# Tuning a nanobody against a DUF1801 protein

The target is a DUF1801 domain-containing protein from an Ignavibacteria bacterium. The site considered here spans several strands, their neighbouring loops and a little of a helix.

Target sequence: METKTTTIDQYLKTVDADKRRVLEDIRSSIRALVPDAVECINYGVPTFKLNGKNLIHFAAAKNHCSLFPGPGAIAAFSEELTAFATSKGTIRFTVESPLPKSLVRKIVKHLVEKTSSRA

Starting nanobody (VHH) sequence: QVQLVEYGGGSVQAGGYLRLSCVASGSVSSILWRGWYRQAPGKERELVASILIFGNTEYADSVKGRFTISRDNAKNTVYLQMNSLKPEDTAVYYCAAVLTTNWDTIYWGQGTQVTVSS

A model of the two together, with the target as the first chain:
């Protein structure tokens, strides 16, 4: 097996260009909102950690992309997420129907506030 | 919450094979990741094989080409086929799972002993 992906940059190089662009937009939004968050690969998935804890994750699948903000965030934004397939911890989207940038920002802000109030 | 139970450990001669299975129960629909770890006496627990939410598999270099992870979602079971076994594969093998609902928690099985004699 060749070198494992250990960075989000390495992971995204393996992703189709259209999915890569959409995921890079999400990555950039998180970096801008949470400059103290640390990038890593956790369980094979692009991850941001804040204060040593998992904050948010995202991934490319064959025919879609996913954001993993946790069940609290999905519940909190359930009305805004009606156009997207969701499960307890996962939001699915596609290159053709990406998550709105403003919604991604709201979700990330929610997660940061939740983490800060618990620290 | 999930519970994990390993089956299939035992003793074999070098060059032999074993197939481990790990049955999951509980919140199985939330599983994003399944893995097999092993721990030899006096050594750190190490990841040997994993299968990700979308079916991609990863292997430690020490087992690549000899071990295969697979899953049967209808039975909530993952398997580790171990071929061309070597004495250095002797360890307790643990299955593990992580859920999409909390990425900070690893669920562990109780472990199953694999012993490979020369």
């Amino acid at each position: 097996m060749e070198t494992k992906t250990t960075t989000i940059d390495q992971y995204l190089k393996t992703v189709d260009a259209d999915k890569r662009r959409v995921l890079e937009d999400i990555r950039s939004s998180i970096r801008a909102l949470v400059p103290d968050a640390v990038e890593c690969i956790n369980y094979g998935v692009p991850t941001f950690k804040l204060n040593g804890k998992n904050l948010i994750h995202f991934a490319a699948a064959k025919n879609h992309c996913s954001l993993f903000p946790g069940p609290g965030a999905i519940a909190a934004f359930s009305e805004e997420l009606t156009a997207f397939a969701t499960s307890k911890g996962t939001i699915r989207f596609t290159v053709e129907s990406p998550l709105p940038k403003s919604l991604v920002r709201k979700i990330v802000k929610h997660l940061v506030e939740k983490t800060s109030s618990r620290a | 919450q999930v519970q994990l139970v390993e089956y299939g450990g035992g003793s074999v001669q070098a060059g032999g094979y074993l197939r481990l299975s790990c049955v999951a129960s509980g919140s199985v629909s939330s599983i994003l990741w399944r893995g097999w770890y092993r721990q030899a006496p006096g050594k750190e627990r190490e990841l040997v094989a994993s299968i990700l939410i979308f079916g991609n598999t990863e292997y430690a270099d020490s087992v690549k080409g000899r071990f295969t992870i697979s899953r049967d979602n209808a039975k909530n079971t993952v398997y580790l086929q171990m071929n061309s076994l070597k004495p250095e594969d002797t360890a307790v093998y643990y299955c593990a799972a992580v859920l999409t609902t909390n990425w900070d928690t690893i669920y562990w099985g109780q472990g199953t002993q694999v012993t490979v004699s020369s």

On the target, the strands supply Asn42, Val45, Asn54, His57, Ala59, Ala60, Ser66 and Phe68. The loops add Tyr43, Gly44, Ala61, His64 and Ser87 through Thr90, while Pro71 lies in a helix. Numbering runs sequentially along each chain and follows no antibody scheme.

Each mutant is built on the best design so far and compared with it. Every structure, and every gain, loss or tie in binding, is a computational estimate rather than a measurement.

## CDR3 and the surface from Tyr43 to Phe68

The predicted effect of T100W with W103D on binding is strongly negative. In the starting binder, Thr100 of the third binding loop, CDR3, rests against target Phe68 and Gly89. Nearby, Trp103 lies across target Tyr43, Val45, Asn54, His57 and Phe68, with a backbone hydrogen bond to Asn54.

The mutant cannot be placed reliably on the target and is dropped. A small, charged aspartate is probably a poor substitute for a broad ring here, although added bulk at position 100 could also be responsible.

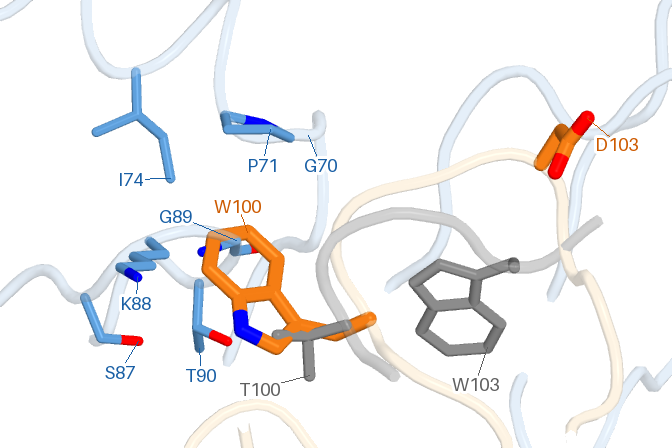
T100W and W103D laid onto the earlier pose near target Pro71, Lys88 and Gly89, with old side chains gray, new ones orange and target residues blue. Here and below, any dashes link polar atoms that lie close in one sampled model; only those that persist from model to model count as bonds in the text.

Predicted binding after T101N and W103F is about unchanged, so the starting design stays. In CDR3, Asn101 touches target Pro71 and Lys88 just as threonine does. Phe103 keeps target Val45, His57 and Phe68 but gives up Tyr43 and Asn54.

Elsewhere, binder Leu52 reaches target Val45, binder Phe54 leaves target Ala60, and binder Thr100 trades its contact with target Gly89 for a hydrogen bond to the Lys88 backbone. A smaller nonpolar ring at 103 appears sufficient, at least in this pairing.

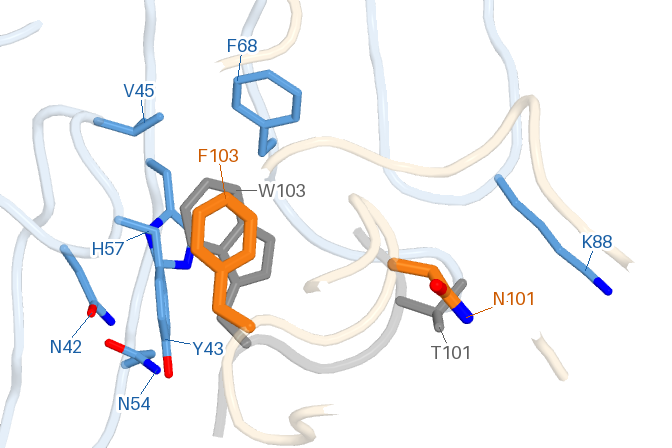
W103F and T101N with target Val45, His57, Phe68 and Lys88.

The T100S and W103Y changes seem to hurt predicted binding badly. No dependable pose emerges to show what becomes of the contacts that binder Thr100 and Trp103 make around target Phe68. Both mutations look conservative, but serine lacks threonine's methyl group and tyrosine brings a hydroxyl that is costly to bury without a partner. Either could matter, and neither is kept.

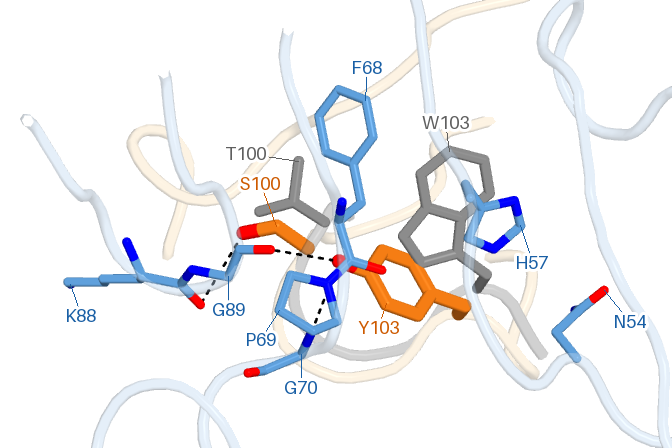
W103Y and T100S with target Asn54, His57, Phe68 and Gly89.

If the binder is given W103H alone, it is expected to bind the target far worse. His103 makes backbone hydrogen bonds to target Tyr43 and Asn54, hydrogen-bonds to His57, and lies against Asn54 and His57. However, it loses tryptophan's packing against Tyr43, Val45 and Phe68, even as binder Leu32 picks up target Phe68.

The likely lesson is that extra hydrogen bonds do not repay lost nonpolar coverage here, since polar groups must give up water to form them. Trp103 stays.

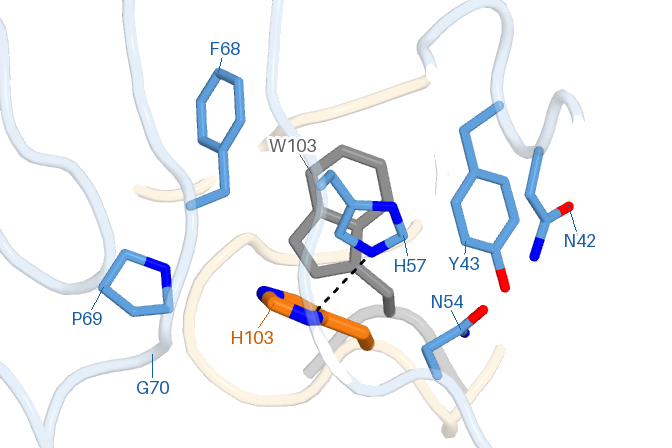
W103H with target Tyr43, Asn54, His57 and Phe68.

If V98L and I106Y go ahead, the best design so far is predicted to remain much the better binder. Val98 and Ile106, both in CDR3, lean on target Tyr43. Their replacements do too, and Tyr106 adds a hydrogen bond to it.

The losses appear elsewhere: binder Leu52, Phe54 and Trp103 no longer pack against target Gly44, Ala60 and Asn54, respectively. Larger side chains around Tyr43 may disturb the fit of the rest of the interface.

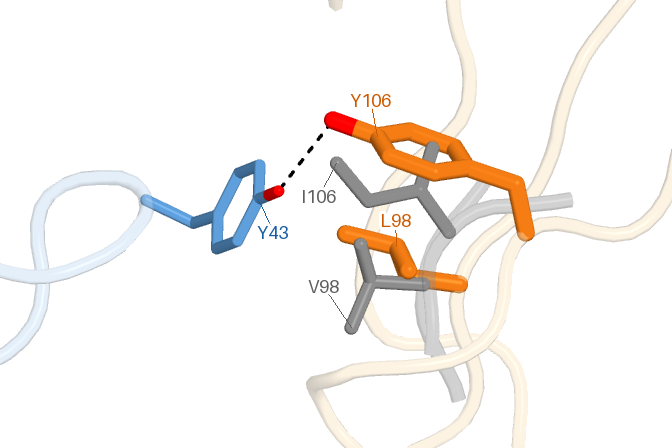
I106Y and V98L beside target Tyr43.

## CDR2 and CDR3 around Phe68

The computed effect of F54W with T100H on binding is positive, and this mutant becomes the best design so far. In CDR2, Phe54 touches target Ala60 and Ala61, whereas Trp54 meets Val45, Ala59, Ala61 and Phe68. In CDR3, His100 keeps threonine's contacts with target Phe68 and Gly89 and extends to Thr90.

Binder Leu32 also gains target Phe68, while binder Trp103 stops packing against target Asn54. Either new ring could improve the fit around Phe68, and this mutant alone cannot separate their effects.

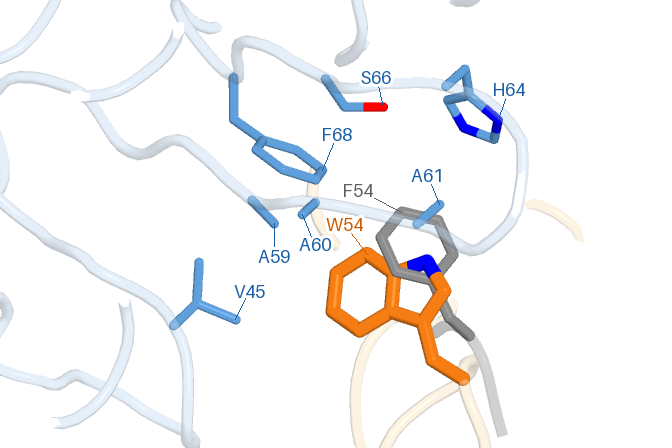
F54W with target Val45, Ala59, Ala61 and Phe68.

## The three loops around Tyr43, Gly44 and Val45

Predicted binding after W33F and V98Y is sharply reduced. Trp33 in CDR1 and Val98 in CDR3 both sit against target Tyr43, and with the pair replaced the model finds no convincing placement. Shrinking one side chain while enlarging the other apparently fails to rebuild the surface that Tyr43 rests on, so both originals stay.

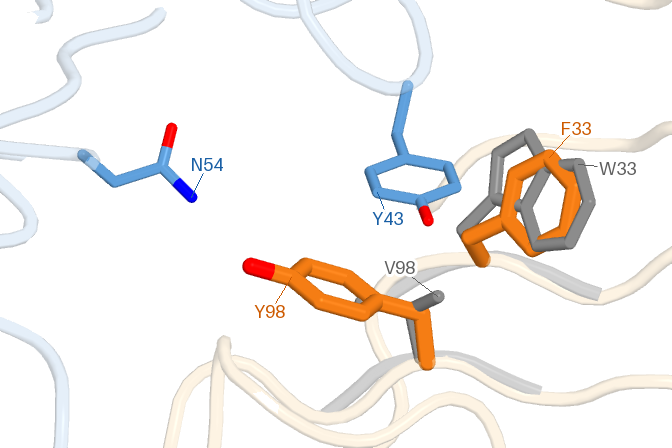
V98Y and W33F laid onto the earlier pose, with target Tyr43 and Asn54.

Together, N56S and W103R seem to do great harm to modelled binding. Asn56 in CDR2 only grazes target Met1, while binder Trp103 covers target Val45, His57 and Phe68. The mutant has no trustworthy pose and is set aside. A flexible, charged arginine on that largely nonpolar patch is the more natural suspect, though its effect is not isolated.

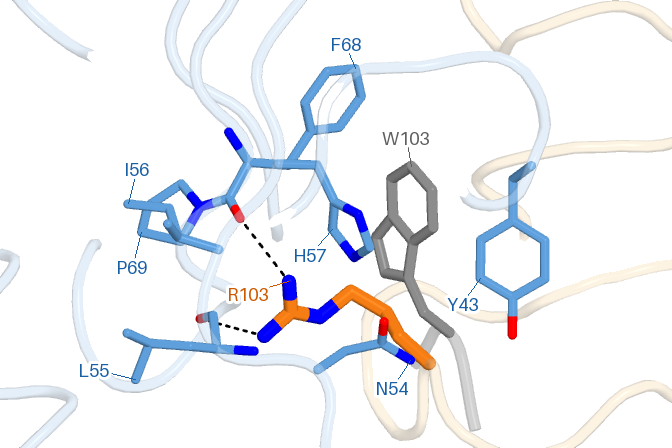
W103R with target Tyr43, Asn54, His57 and Phe68.

Given L32F and V98R, the binder is expected to hold the target far more weakly. Beforehand, Leu32 in CDR1 contacts target Phe68, and binder Val98 contacts target Tyr43. Afterwards, the pose is too uncertain to read. Phenylalanine and arginine can both pair well with aromatic rings, but they need more room than the residues they replace, and it may be lacking here. Neither is retained.

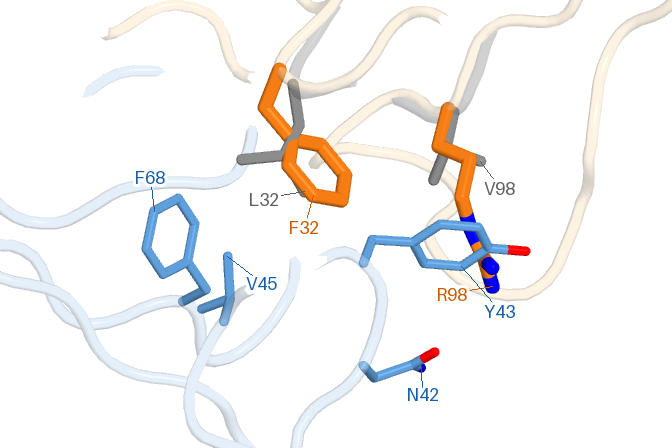
L32F and V98R laid onto the earlier pose, with target Tyr43, Val45 and Phe68.

If L52I goes ahead, the best design so far is roughly matched in predicted binding. Either isomer at this CDR2 position lies against target Gly44, although the mutant loses the contact between binder Ile106 and target Tyr43. The position seems to tolerate different branching at the same size and hydrophobicity. With no gain, Leu52 remains.

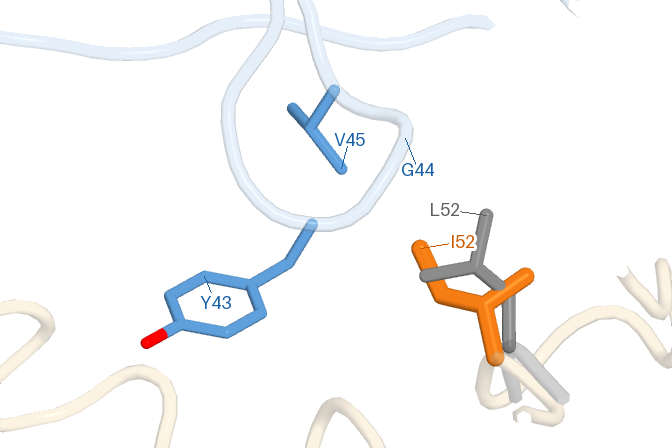
L52I with target Tyr43, Gly44 and Val45.

The effect of W33K with H100T on computed binding is heavily negative, and no reliable complex results. The first mutation replaces the binder's ring beside target Tyr43 with a charged chain. The second restores the starting threonine in place of the histidine that reaches target Phe68, Gly89 and Thr90. Packing may suffer in both places, and the pair is discarded.

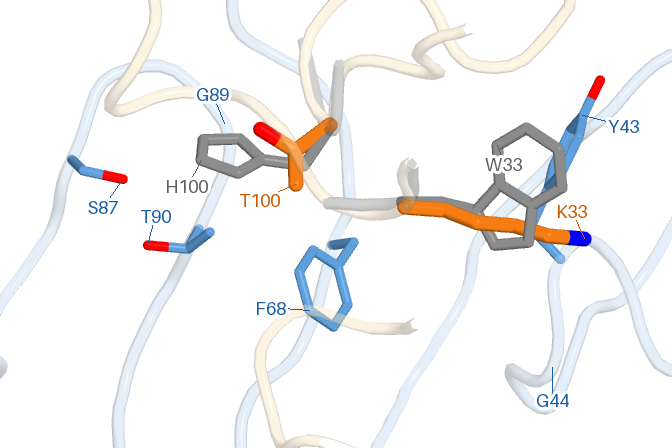
H100T and W33K laid onto the earlier pose, with target Tyr43, Phe68, Gly89 and Thr90.

## CDR2 at the alanine patch

Predicted binding after W54F is improved, making this the best design so far. The restored binder Phe54 keeps tryptophan's contacts with target Ala59, Ala61 and Phe68. It lets go of target Val45, which binder Leu52 now touches, so the smaller ring may leave its neighbour room to settle.

This reversal also untangles the earlier pair. With His100 present, phenylalanine is favored over tryptophan at 54, which points to T100H as the useful mutation. A mutation can be carried along by its partner, so undoing one at a time is informative.

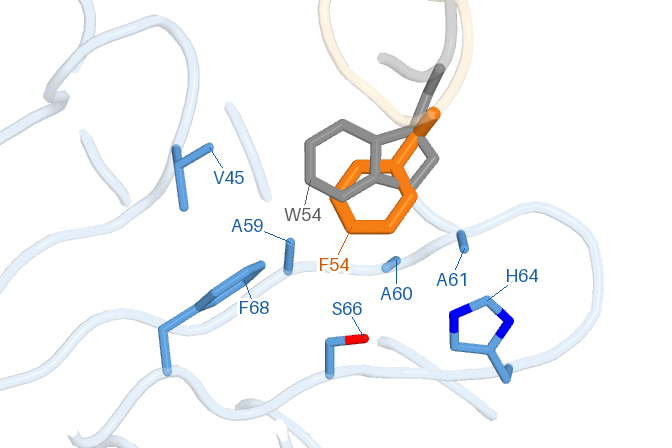
W54F with target Val45, Ala59, Ala61 and Phe68.

## Contacts with target Tyr43 and Asn54

The W33F and I106E changes seem to hurt predicted binding and are not kept. Binder Phe33 still meets target Tyr43. Glu106 packs against that tyrosine and hydrogen-bonds to it, where Ile106 now only brushes it, and binder Leu52 gains target Gly44.

These contacts do not explain the decline. The smaller ring at 33 or the cost of stripping water from glutamate might contribute.

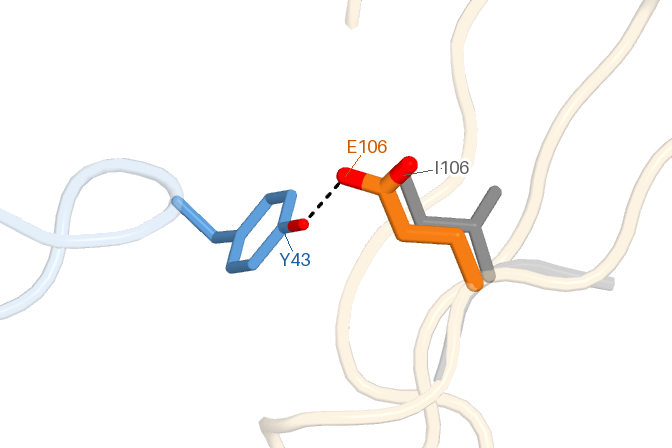
I106E beside target Tyr43.

If the binder is given D104T, it is expected to bind about as well as before. Asp104 in CDR3 hydrogen-bonds to target Asn54, while Thr104 hardly reaches it. That bond appears to contribute little, perhaps because water can satisfy the same groups. Asp104 stays in place.

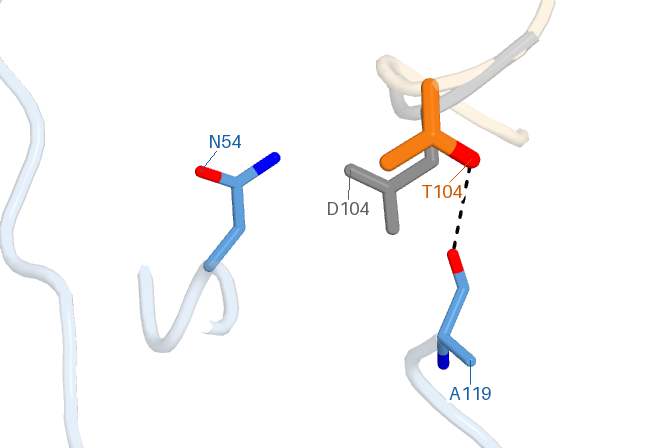
D104T with target Asn54 and Ala119.

## The Lys88 loop and the neighbouring strands

If H100Y and W103A go ahead, the best design so far remains the better predicted binder by a wide margin. Alanine removes the binder's ring from target Asn42, Val45, His57 and Phe68, while tyrosine enlarges the one facing Phe68, Gly89 and Thr90. The mutant has no credible pose. Losing the tryptophan's packing is a plausible cause, but the tyrosine cannot be judged separately.

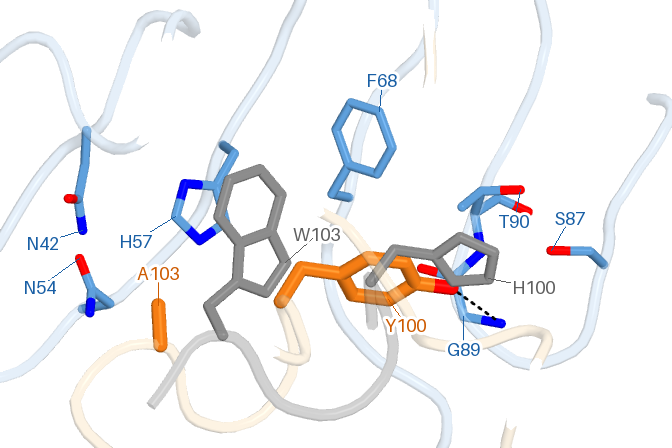
H100Y and W103A with target Asn42, His57, Phe68 and Thr90.

The predicted effect of T101L on binding is strongly negative. Binder Thr101 touches target Pro71 and Lys88, whereas Leu101 keeps only Lys88. The nanobody shifts on the target, and its Trp103 gains a contact with target Tyr43.

Asparagine preserves both of threonine's contacts in the earlier mutant, so this position may suit a compact polar side chain better than a bulkier hydrophobic one. Thr101 is retained.

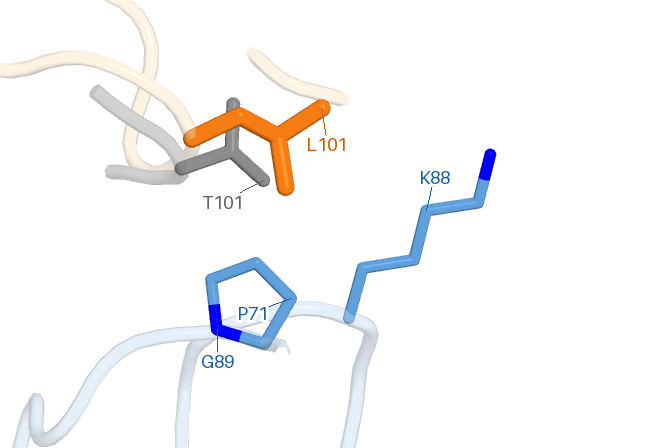
T101L with target Pro71, Lys88 and Gly89.

Modelled binding after L52V and W103S is reduced, so neither is carried forward. Binder Val52 touches target Gly44 in place of Val45. Binder Ser103 hydrogen-bonds to target Asn54 and His57, adds a backbone bond to Asn54 and still lies against His57, but loses Asn42, Val45 and Phe68.

The pose moves, bringing binder Leu32 onto target Val45 and binder Phe54 onto target Ser66. Polar contacts again seem unable to replace the large ring, although the shorter residue at 52 may share responsibility.

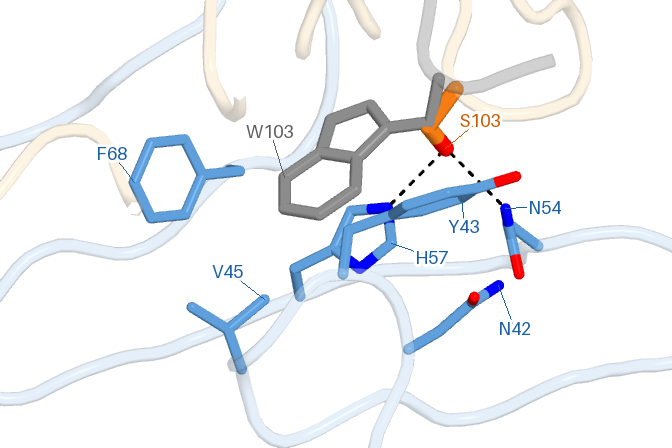
W103S with target Asn42, Val45, Asn54, His57 and Phe68.

## The whole interface

The best design overall is the one produced by W54F. It differs from the start only by T100H, is predicted to bind better, and has a confidently modelled interface.

Final sequence: QVQLVEYGGGSVQAGGYLRLSCVASGSVSSILWRGWYRQAPGKERELVASILIFGNTEYADSVKGRFTISRDNAKNTVYLQMNSLKPEDTAVYYCAAVLHTNWDTIYWGQGTQVTVSS

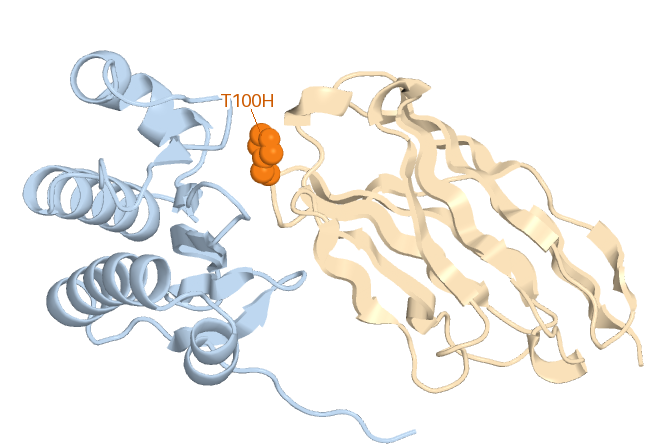
The whole final complex, with the target pale blue, the binder pale orange and the side chain changed by T100H as orange spheres.

The predictions favor a binder that surrounds target Phe68, here with Leu32, Phe54, His100 and Trp103. Binder position 103 does best with a large, mostly nonpolar ring that also covers target Val45 and His57. Tryptophan serves, and phenylalanine is tolerated alongside T101N. At 100, histidine is favored over threonine, plausibly because it reaches target Thr90. With that histidine present, phenylalanine is preferred to tryptophan at 54, against target Ala59 and Ala61.

Around this core, the predictions favor keeping binder Trp33 and the small Val98 against target Tyr43, though these are only ever changed in double mutants. Leucine and isoleucine both suit binder position 52, a compact polar residue suits 101 beside target Pro71 and Lys88, and the hydrogen bond from 104 appears dispensable. The computed results argue against leucine at 101, against extra bulk at 98, and above all against trading nonpolar packing at 103 for hydrogen bonds or charge.